# Fitting an antibody to a charged and aromatic surface

How do you grip a surface where oily side chains sit beside charges of both signs? Covering the former releases water, but burying the latter is costly unless the binder supplies suitable partners. That is the problem posed by this site on an ATP-dependent DNA ligase-like protein from Bacillaceae. All structures and outcomes here are computed, not measured.

Target: MVTHCQYFEAIKQHELEGIVQKKADSKYQINKRSHDWLKVINYQYEDVYISGLRKDEFGLLLNFDNGRYAGLLEFMSQVNRKEFYKQYRDYIVEENDKFIYLDPKLKAKVKYRNLTKKGLLRIPSFVKWAN

Starting antibody Fv: VH: QVQLQQPGAELVKPGASVKLSCKASGYDIDFFDMHWVKQRPGRGLEWIGRIFPFFDEAAYNEKFKSKATLQVDKPSSTAYMQLSSLTSEDSAVYYCARVSDGFPYAFAYWGQGTTLTVSS VL: QAVVTQESALTTSPGETVTLTCRSSTGDDDSLPMPNWVQEKPDHLFTGLIGGNSNRVPGVPARFSGSLIGDKAALTITGGQTEDEAIYFCALRHEGLWVFGGGTKLTVL

Here is the predicted structure of the unmutated complex.
């Protein structure tokens, strides 16, 4: 839950976590005083399928549920990377010199701040495996 | 905690090859890229390349493709960069570095650097 | 390949705010979403400051902040201190390859 302060709108398409507005018009701690800086992290969440991986750098190709390309996942903890690498071979469909493509069966929840102009997840981060 | 350990110095003759090491600890080296960076006085930093140990695949700055070869010895958790046909232009400090695994995506971990001197 | 340009040197005084900038020759490609800032202090002591444009590495003082201004990445030091005298490098990623700038020498007098 948001720690308090207030109304937060899609302020910028780009992630602005920590742009504190020290913005002087802030200092609002509680609900009746509306002002202070509001330093809010507004994440969106999406369920995606892992449809491939890079070979020369860590990175997982993501698809939305409808099969459309959703972007590249580069933020994932060591524990979850290890789990992925133990099992990805079971899903291999095709491979070239840069990518291994997977049958999109591995489902994950990711978080992101906004979509790119092309409708991709901007800088998605792994949250958890989803079913 | 993540640590990258490099030898402090190497002295080599022109024309030789050298293999610089970077011993990683505090994480499983298999799952993270290792980057190499060159620093000469007045020339800033130059990214040499990276290697992803799981697939033993590397990518290089075009300037360094004929000079550097990146390798990893997984059992010892040690990354290596071999520099060939050494000249005085190769005298520099060389760093290994790793990016963070979560947010933020930053060059968060650096070795202390190996000073390579190429001299007759 | 892309060239990353930084001011060669800047001078500031303790307590003042200074902004360092970083621009890619290609302008507006995917590399801008991943600006990195790294500090070098004497004896080759490198510290990652900022990644992913605006996110401080844990342990980095709050006076350091990163932002995007138009086609530039910016590092702002609010209320600079004498220990902030250092060389600051930015790094941008273009198509999976990294390019460092030449570094900005910050002098604090």
């Amino acid at each position: 839950m948001v720690t308090h302060c207030q109304y937060f709108e899609a302020i910028k398409q780009h992630e602005l976590e920590g742009i504190v507005q020290k913005k002087a018009d802030s200092k609002y701690q509680i609900n009746k005083r509306s002002h202070d800086w509001l330093k809010v992290i507004n994440y969106q969440y999406e369920d995606v399928y892992i449809s491939g991986l890079r070979k020369d750098e860590f990175g997982l190709l993501l698809n939305f549920d409808n099969g459309r390309y959703a972007g590249l996942l580069e933020f994932m903890s060591q524990v979850n990377r290890k789990e992925f690498y133990k099992q990805y071979r079971d899903y291999i469909v095709e491979e070239n010199d840069k990518f291994i493509y997977l049958d999109p069966k591995l489902k994950a929840k990711v978080k992101y701040r906004n979509l790119t102009k092309k409708g991709l997840l901007r800088i998605p981060s792994f949250v958890k495996w989803a079913n | 905690q993540v640590q990258l350990q490099q030898p402090g110095a190497e002295l080599v003759k022109p024309g030789a090859s050298v293999k610089l090491s970077c011993k990683a600890s505090g994480y499983d080296i298999d799952f993270f890229d290792m980057h190499w960076v060159k620093q000469r006085p007045g020339r800033g930093l130059e990214w040499i390349g990276r290697i992803f140990p799981f697939f033993d695949e590397a990518a290089y700055n075009e300037k360094f493709k004929s000079k550097a070869t990146l390798q990893v010895d997984k059992p010892s958790s040690t990354a290596y960069m071999q520099l060939s046909s050494l000249t005085s232009e190769d005298s520099a400090v060389y760093y290994c570095a790793r990016v963070s695994d979560g947010f933020p995506y930053a060059f968060a971990y650096w070795g202390q650097g190996t000073t390579l001197t190429v001299s007759s | 390949q892309a060239v990353v340009t930084q001011e060669s040197a800047l001078t500031t005084s303790p307590g003042e705010t200074v902004t360092l900038t970083c621009r890619s020759s290609t302008g507006d490609d995917d590399s801008l979403p991943m600006p990195n800032w790294v500090q070098e202090k004497p004896d080759h002591l490198f510290t990652g400051l900022i990644g992913g444009n605006s996110n401080r590495v844990p342990g980095v003082p709050a006076r350091f902040s990163g932002s995007l201004i138009g086609d530039k990445a910016a590092l702002t030091i609010t209320g600079g201190q004498t220990e902030d005298e250092a060389i600051y490098f930015c790094a941008l990623r273009h198509e999976g390859l990294w390019v460092f700038g030449g570094g900005t020498k910050l002098t604090v007098l």

H: and L: mark the antibody's heavy and light chains, and unprefixed residues belong to the target. Numbering is sequential along each chain. Each variant is built from and compared with the parent, the best design so far.

## 1. H:Y27K/H:D33S/H:F55W

H:Y27 grazes Q78, H:D33 hydrogen-bonds to the F58 backbone beside the like-charged E57, and H:F55 nestles among L53, K55, Y85, Y88 and I100. Replacing all three is computed to be strongly unfavorable. The serine bonds to E57 instead, tryptophan loses Y85, and a backbone-to-backbone bond between H:D101 and M76 breaks. The larger ring may displace the antibody, though no edit is isolated.

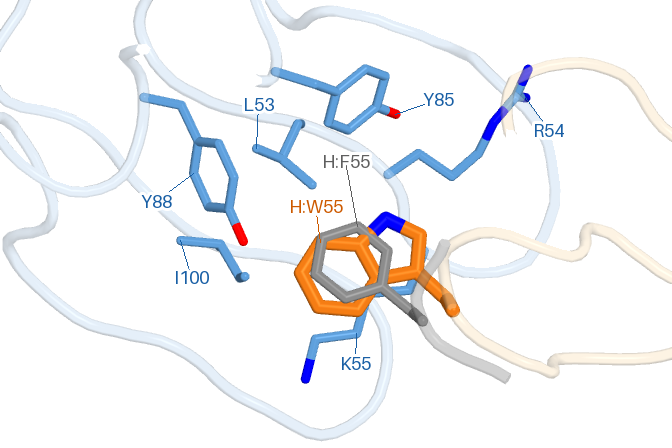
H:F55W near L53, Y85 and Y88, with the old side chain gray, the new one orange and target residues blue. Only one of the repeated predictions is pictured each time, with dashes for its possible hydrogen bonds; the text counts only contacts that most of the models share.

## 2. H:R50N/L:N53S

H:R50, in CDR-H2, forms salt bridges with D56 and E57 and bonds to the D56 backbone; L:N53 has no steady contact. The pair is computed to be roughly neutral. H:N50 keeps only the backbone bond, while H:Y105 gains a bond to E57, perhaps compensating.

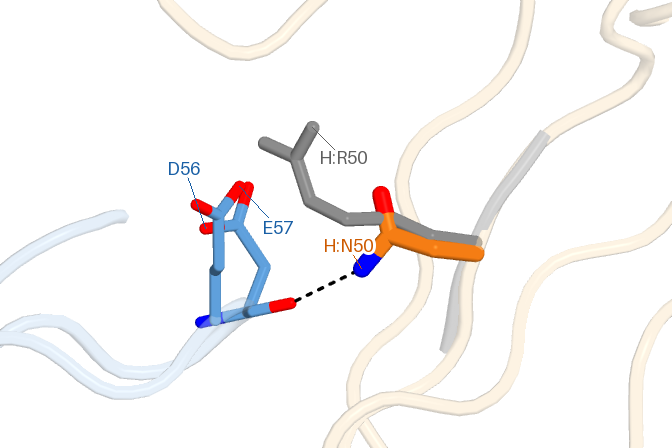
H:R50N beside D56 and E57, with the parent laid onto the new pose.

## 3. H:D33P/H:F52N/H:G102D

H:D33 bonds to F58, H:F52 lies against D56, E57, F58 and Y85, and H:G102 brushes F75. The computed effect is strongly unfavorable. Proline and asparagine leave F58 behind, the new aspartate meets S77, and the M76 bond disappears. Uncovering aromatic surface probably contributes.

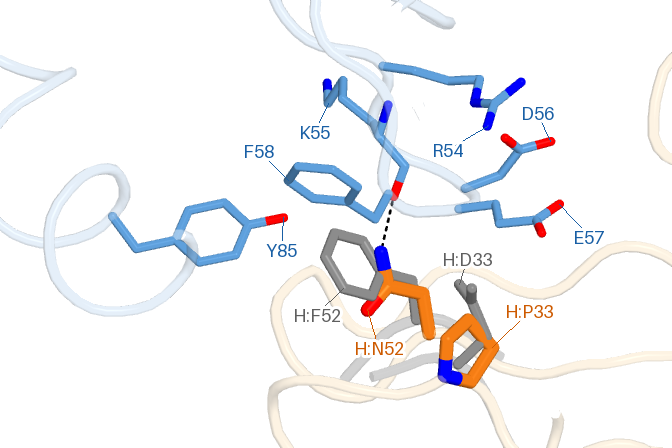
H:F52N and H:D33P near D56, E57, F58 and Y85.

## 4. H:R50H/L:P33V

H:R50 pairs with D56 and E57, while L:P33 just reaches I123. This variant is computed to be about level with the parent. Histidine keeps the D56 backbone bond and rests on E57, suggesting that the salt bridges are dispensable. Valine stays peripheral.

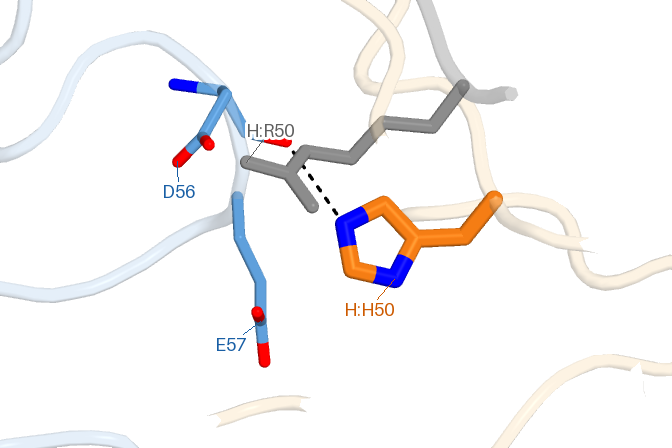
H:R50H beside D56 and E57.

## 5. H:F31N/H:D101L

H:F31 covers R81, K82 and Y85 on a target helix, and H:D101 makes the backbone bond to M76. Together, the edits are computed to be strongly unfavorable. No reliable pose emerges, so contacts cannot explain the result.

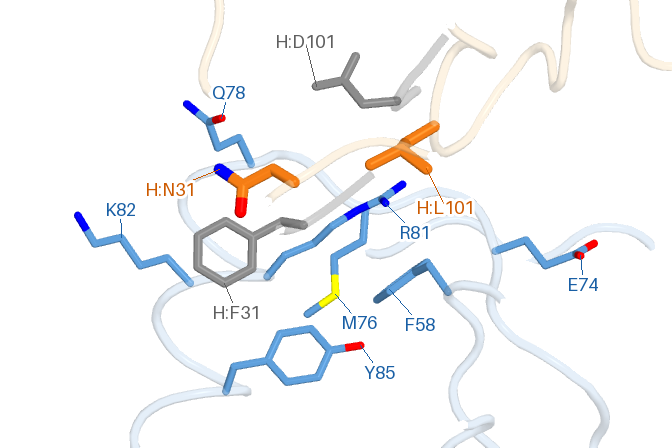
H:F31N and H:D101L laid onto the parent's pose, near M76, R81, K82 and Y85.

## 6. H:D33P/H:F54Y

H:D33 bonds to F58, and H:F54 rests on Y85 and Y88. The outcome is computed to be essentially neutral. Proline forfeits its predecessor's bond, while tyrosine keeps both ring contacts and adds a hydrogen bond to R89. Gain and loss may cancel.

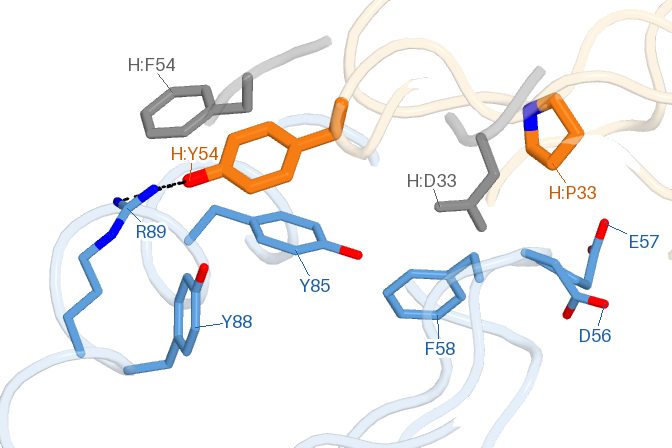
H:F54Y and H:D33P with E57, F58, Y85, Y88 and R89.

## 7. H:R50H/H:F52M

Both H:R50 and H:F52 touch D56 and E57, and the ring also reaches F58 and Y85. This combination is computed to be strongly unfavorable. Methionine retains only D56 and Y85, and the M76 bond is lost. Since H:R50H is tolerated in variant 4, the missing ring is the likelier cause.

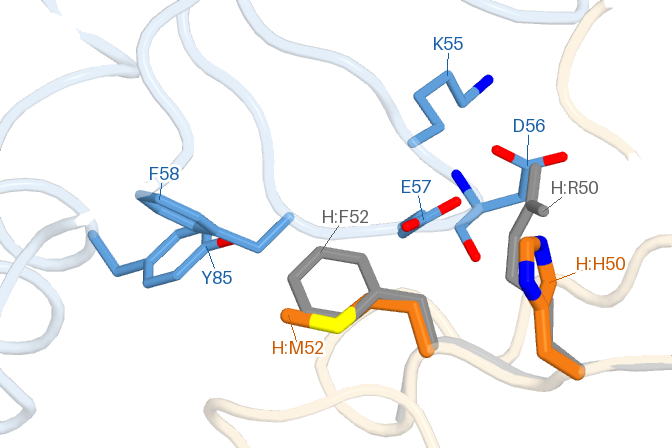
H:F52M and H:R50H near D56, E57, F58 and Y85, with the parent laid onto the new pose.

## 8. H:F32Y/H:Y105N

H:F32, in CDR-H1, leans on Q78 and R81; H:Y105, in CDR-H3, touches F75. The pair is computed to be favorable, and both edits carry forward. H:Y32 keeps its packing and adds a bond to the Q78 backbone, a plausible but unisolated source of the gain. H:N105 still touches F75, while H:F103 gains I123 and L:R93 loses its salt bridge with E74.

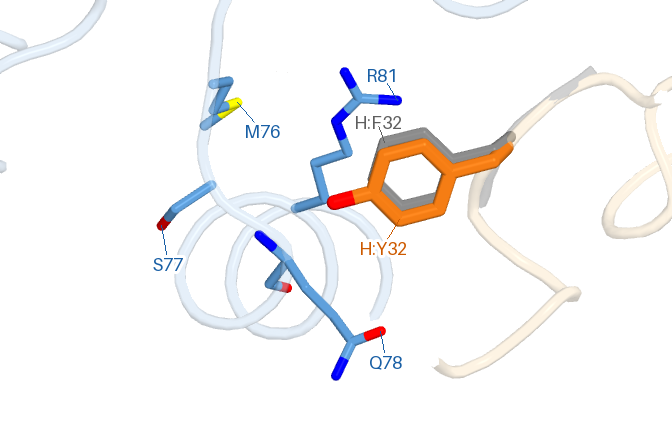
H:F32Y beside Q78 and R81, with the previous parent laid onto the new pose.

## 9. H:F54D/H:D101V

H:F54 contacts Y85 and Y88, and H:D101 bonds to M76. Changing both is computed to be strongly unfavorable. The antibody's placement becomes too uncertain to assign contacts. A carboxylate probably substitutes poorly for a ring, but H:D101 is also replaced in variant 5, so either edit could be responsible.

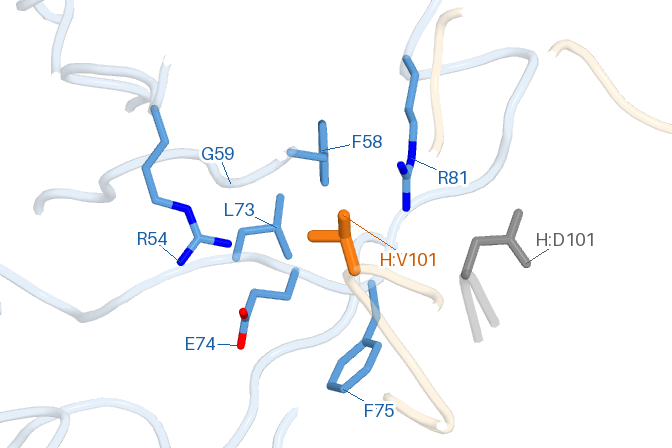
H:D101V laid onto the parent's pose, near F58, E74, F75 and R81.

## 10. H:D28K/H:F55Y/H:F103Q

H:D28 bonds to Q78 through its backbone, H:F55 sits by L53, Y88 and I100, and H:F103 covers F75 and I123. The trio is computed to be unfavorable. Lysine preserves the backbone bond, and glutamine trades packing for a bond to S125. Tyrosine bonds to Y88 but stops packing against it and Y85; its hydroxyl may suit this oily niche poorly.

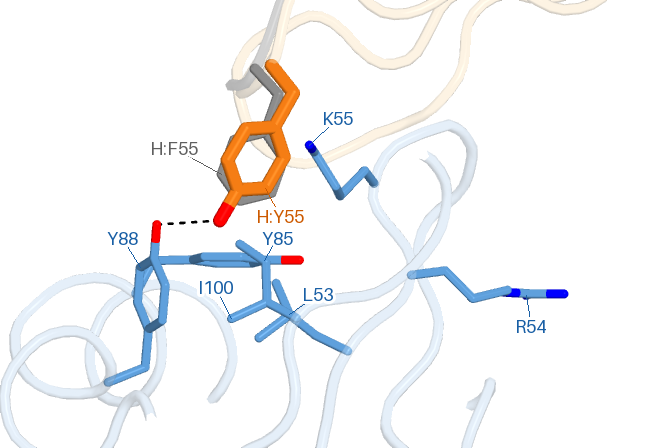
H:F55Y among L53, K55, Y85, Y88 and I100.

## 11. H:F55Y/H:G102M

H:F55 occupies that same niche, while H:G102 skims F75. Here the computed result is strongly unfavorable. Tyrosine again swaps packing for a Y88 bond, and methionine presses on S77. The aspartate in variant 3 does so too, hinting that crowding S77 is costly.

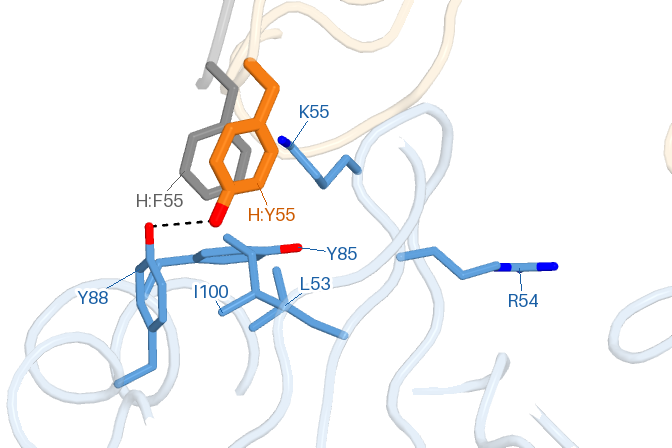
H:F55Y with L53, Y85, Y88 and I100.

## 12. H:E57K/H:F103N

H:E57 lies against K55 and D56, and H:F103 against F75 and I123. These edits are computed to be favorable, making this variant the parent. Lysine keeps both contacts and bonds to the D97 backbone; a positive charge near two aspartates plausibly helps. Asparagine bonds to S125, as glutamine does in variant 10, so that bond alone does not ensure a gain.

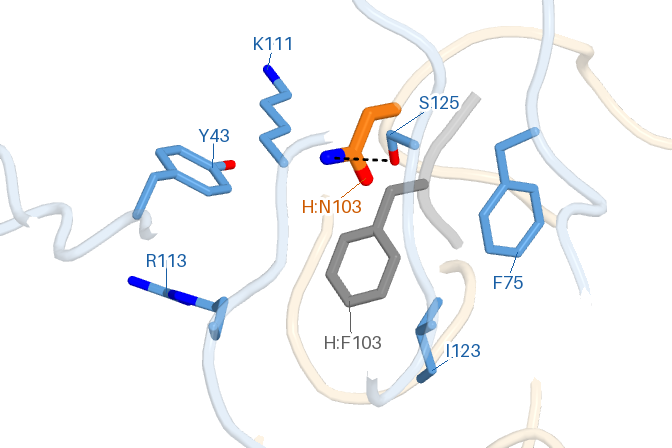
H:F103N near F75, I123 and S125.

## 13. H:Y27Q/H:Y32K

H:Y27 only grazes Q78, whereas H:Y32 bonds to its backbone and packs against both Q78 and R81. Replacing the two tyrosines is computed to be strongly unfavorable. Lysine keeps just the Q78 packing, and H:D33 loses its F58 bond. A cation in place of a ring probably fits badly beside R81.

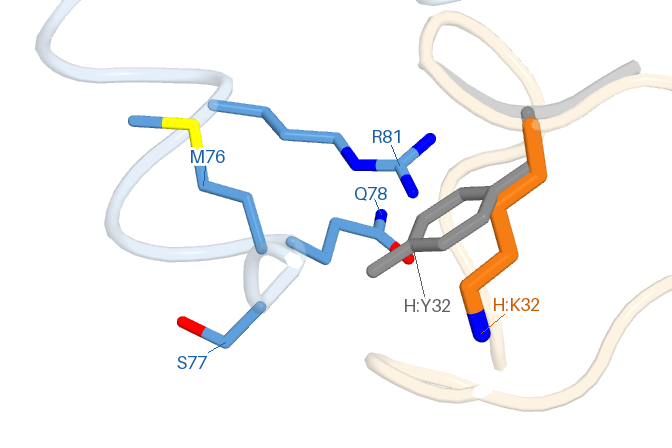
H:Y32K beside Q78 and R81.

## 14. H:D33P/L:D28A

H:D33 bonds to F58, and L:D28 makes no lasting contact. The variant is computed to be unfavorable. Proline again touches E57 without the F58 bond, now with no H:F54Y to offset it. That loss may outweigh a new salt bridge between H:K57 and D97.

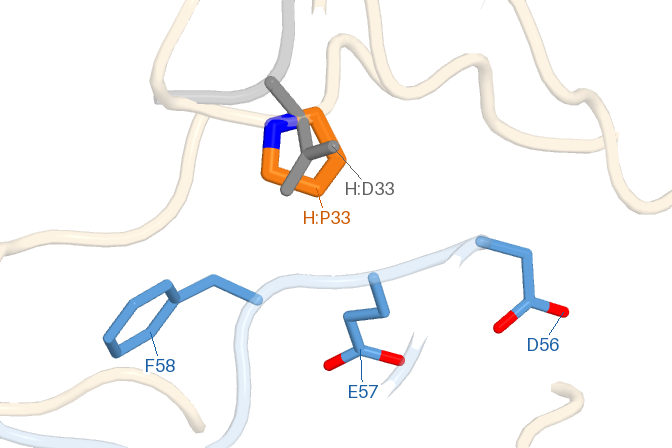
H:D33P beside D56, E57 and F58.

## 15. H:G102L/L:S31D/L:L32D

H:G102 brushes F75, while L:S31 and L:L32, in CDR-L1, have no steady partners. The set is computed to be favorable, and all three edits join the parent. L:D31 packs against K117, bonds to its backbone, and uses its own backbone to bond to R122. L:D32 forms a salt bridge with R122, although L:R93 loses one with E57. Leucine only grazes F75 and does not pack against S77, so engaging the basic loop is the likelier explanation.

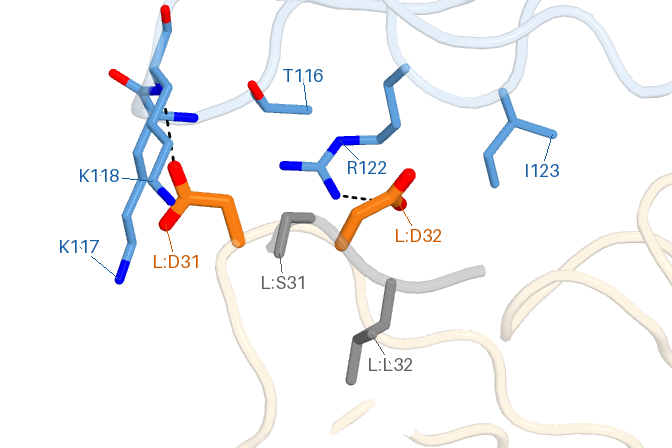
L:S31D and L:L32D near K117, K118 and R122.

## 16. H:F31M/H:D33P

H:F31 covers R81, K82 and Y85, and H:D33 bonds to F58. Their replacement is computed to be unfavorable. Methionine keeps the helix contacts and adds Q78, while proline drops the F58 bond. The resemblance to variant 14 points toward proline, without clearing methionine.

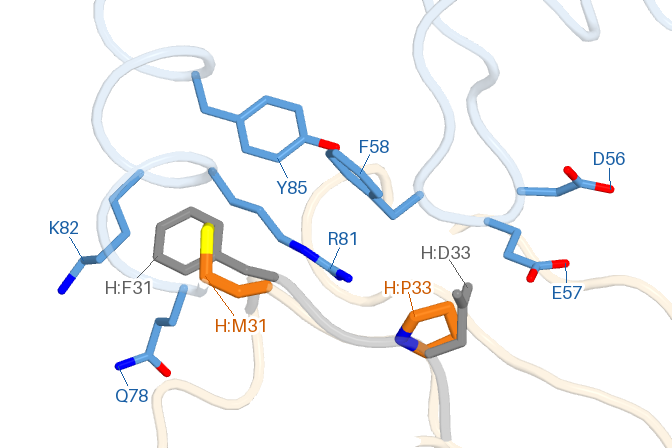
H:F31M and H:D33P with E57, F58, Q78, R81, K82 and Y85.

## 17. H:F52D/H:F54Y/L:D29V

H:F52 spans D56, E57, F58 and Y85, H:F54 rests on Y85 and Y88, and L:D29 has no stable contact. The change is computed to be strongly unfavorable. H:D52 scarcely reaches the target, plausibly repelled by D56 and E57, and H:F55 loses Y88. H:Y54 keeps its packing and valine stays clear, so the H:F52 edit is the main suspect.

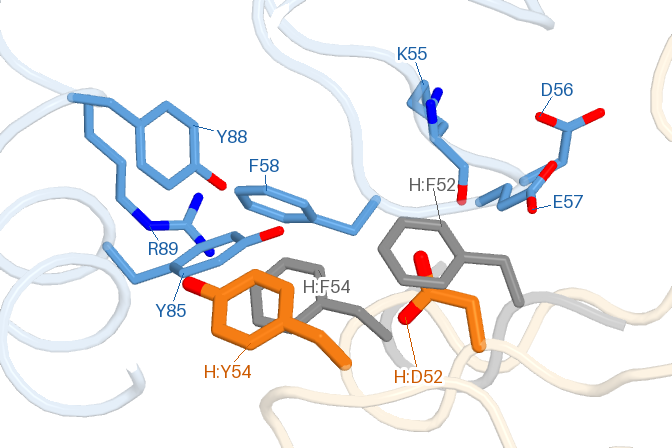
H:F52D and H:F54Y near D56, E57, F58, Y85 and Y88.

## What this target wants

Variant 15 is the best design overall, with a confidently modelled interface and predicted binding far more favorable than at the start. It carries H:F32Y/H:E57K/H:G102L/H:F103N/H:Y105N/L:S31D/L:L32D.

Final design: VH: QVQLQQPGAELVKPGASVKLSCKASGYDIDFYDMHWVKQRPGRGLEWIGRIFPFFDKAAYNEKFKSKATLQVDKPSSTAYMQLSSLTSEDSAVYYCARVSDLNPNAFAYWGQGTTLTVSS VL: QAVVTQESALTTSPGETVTLTCRSSTGDDDDDPMPNWVQEKPDHLFTGLIGGNSNRVPGVPARFSGSLIGDKAALTITGGQTEDEAIYFCALRHEGLWVFGGGTKLTVL

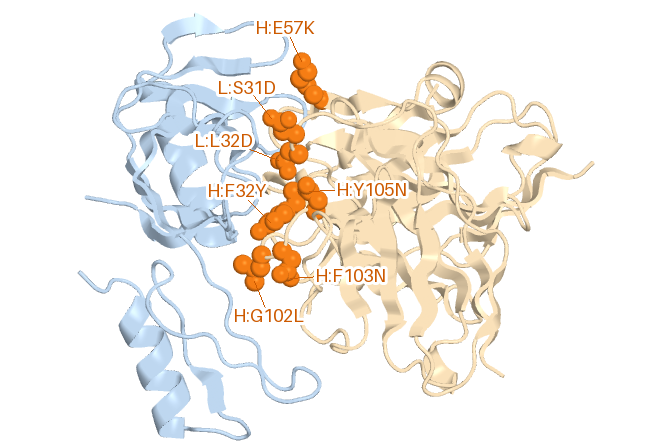
The final complex, with the target pale blue, the antibody pale orange and side chains that differ from the start as orange spheres.

The predictions favor an aromatic core: H:F52 against F58 and Y85, H:F55 beside L53, Y88 and I100, and H:F31 along the helix. H:F54 appears to tolerate tyrosine, and H:Y32 combines packing with a bond to the Q78 backbone.

Around that core, they favor keeping H:D33 for its bond to F58, despite nearby E57, and H:D101, whose backbone pairs with M76. At the edges they favor complementary charge, with H:K57 near D56 and D97, and L:D31 and L:D32 facing K117 and R122. These gains arrive in groups, so individual credit remains an inference. H:R50 accepts smaller polar residues that keep the D56 backbone bond.

The predictions argue against removing the core rings, enlarging H:F55 or giving it a hydroxyl, and crowding S77. They also discourage replacing a ring with a charge that matches its neighbors, whether an acid beside D56 and E57 or a lysine beside R81.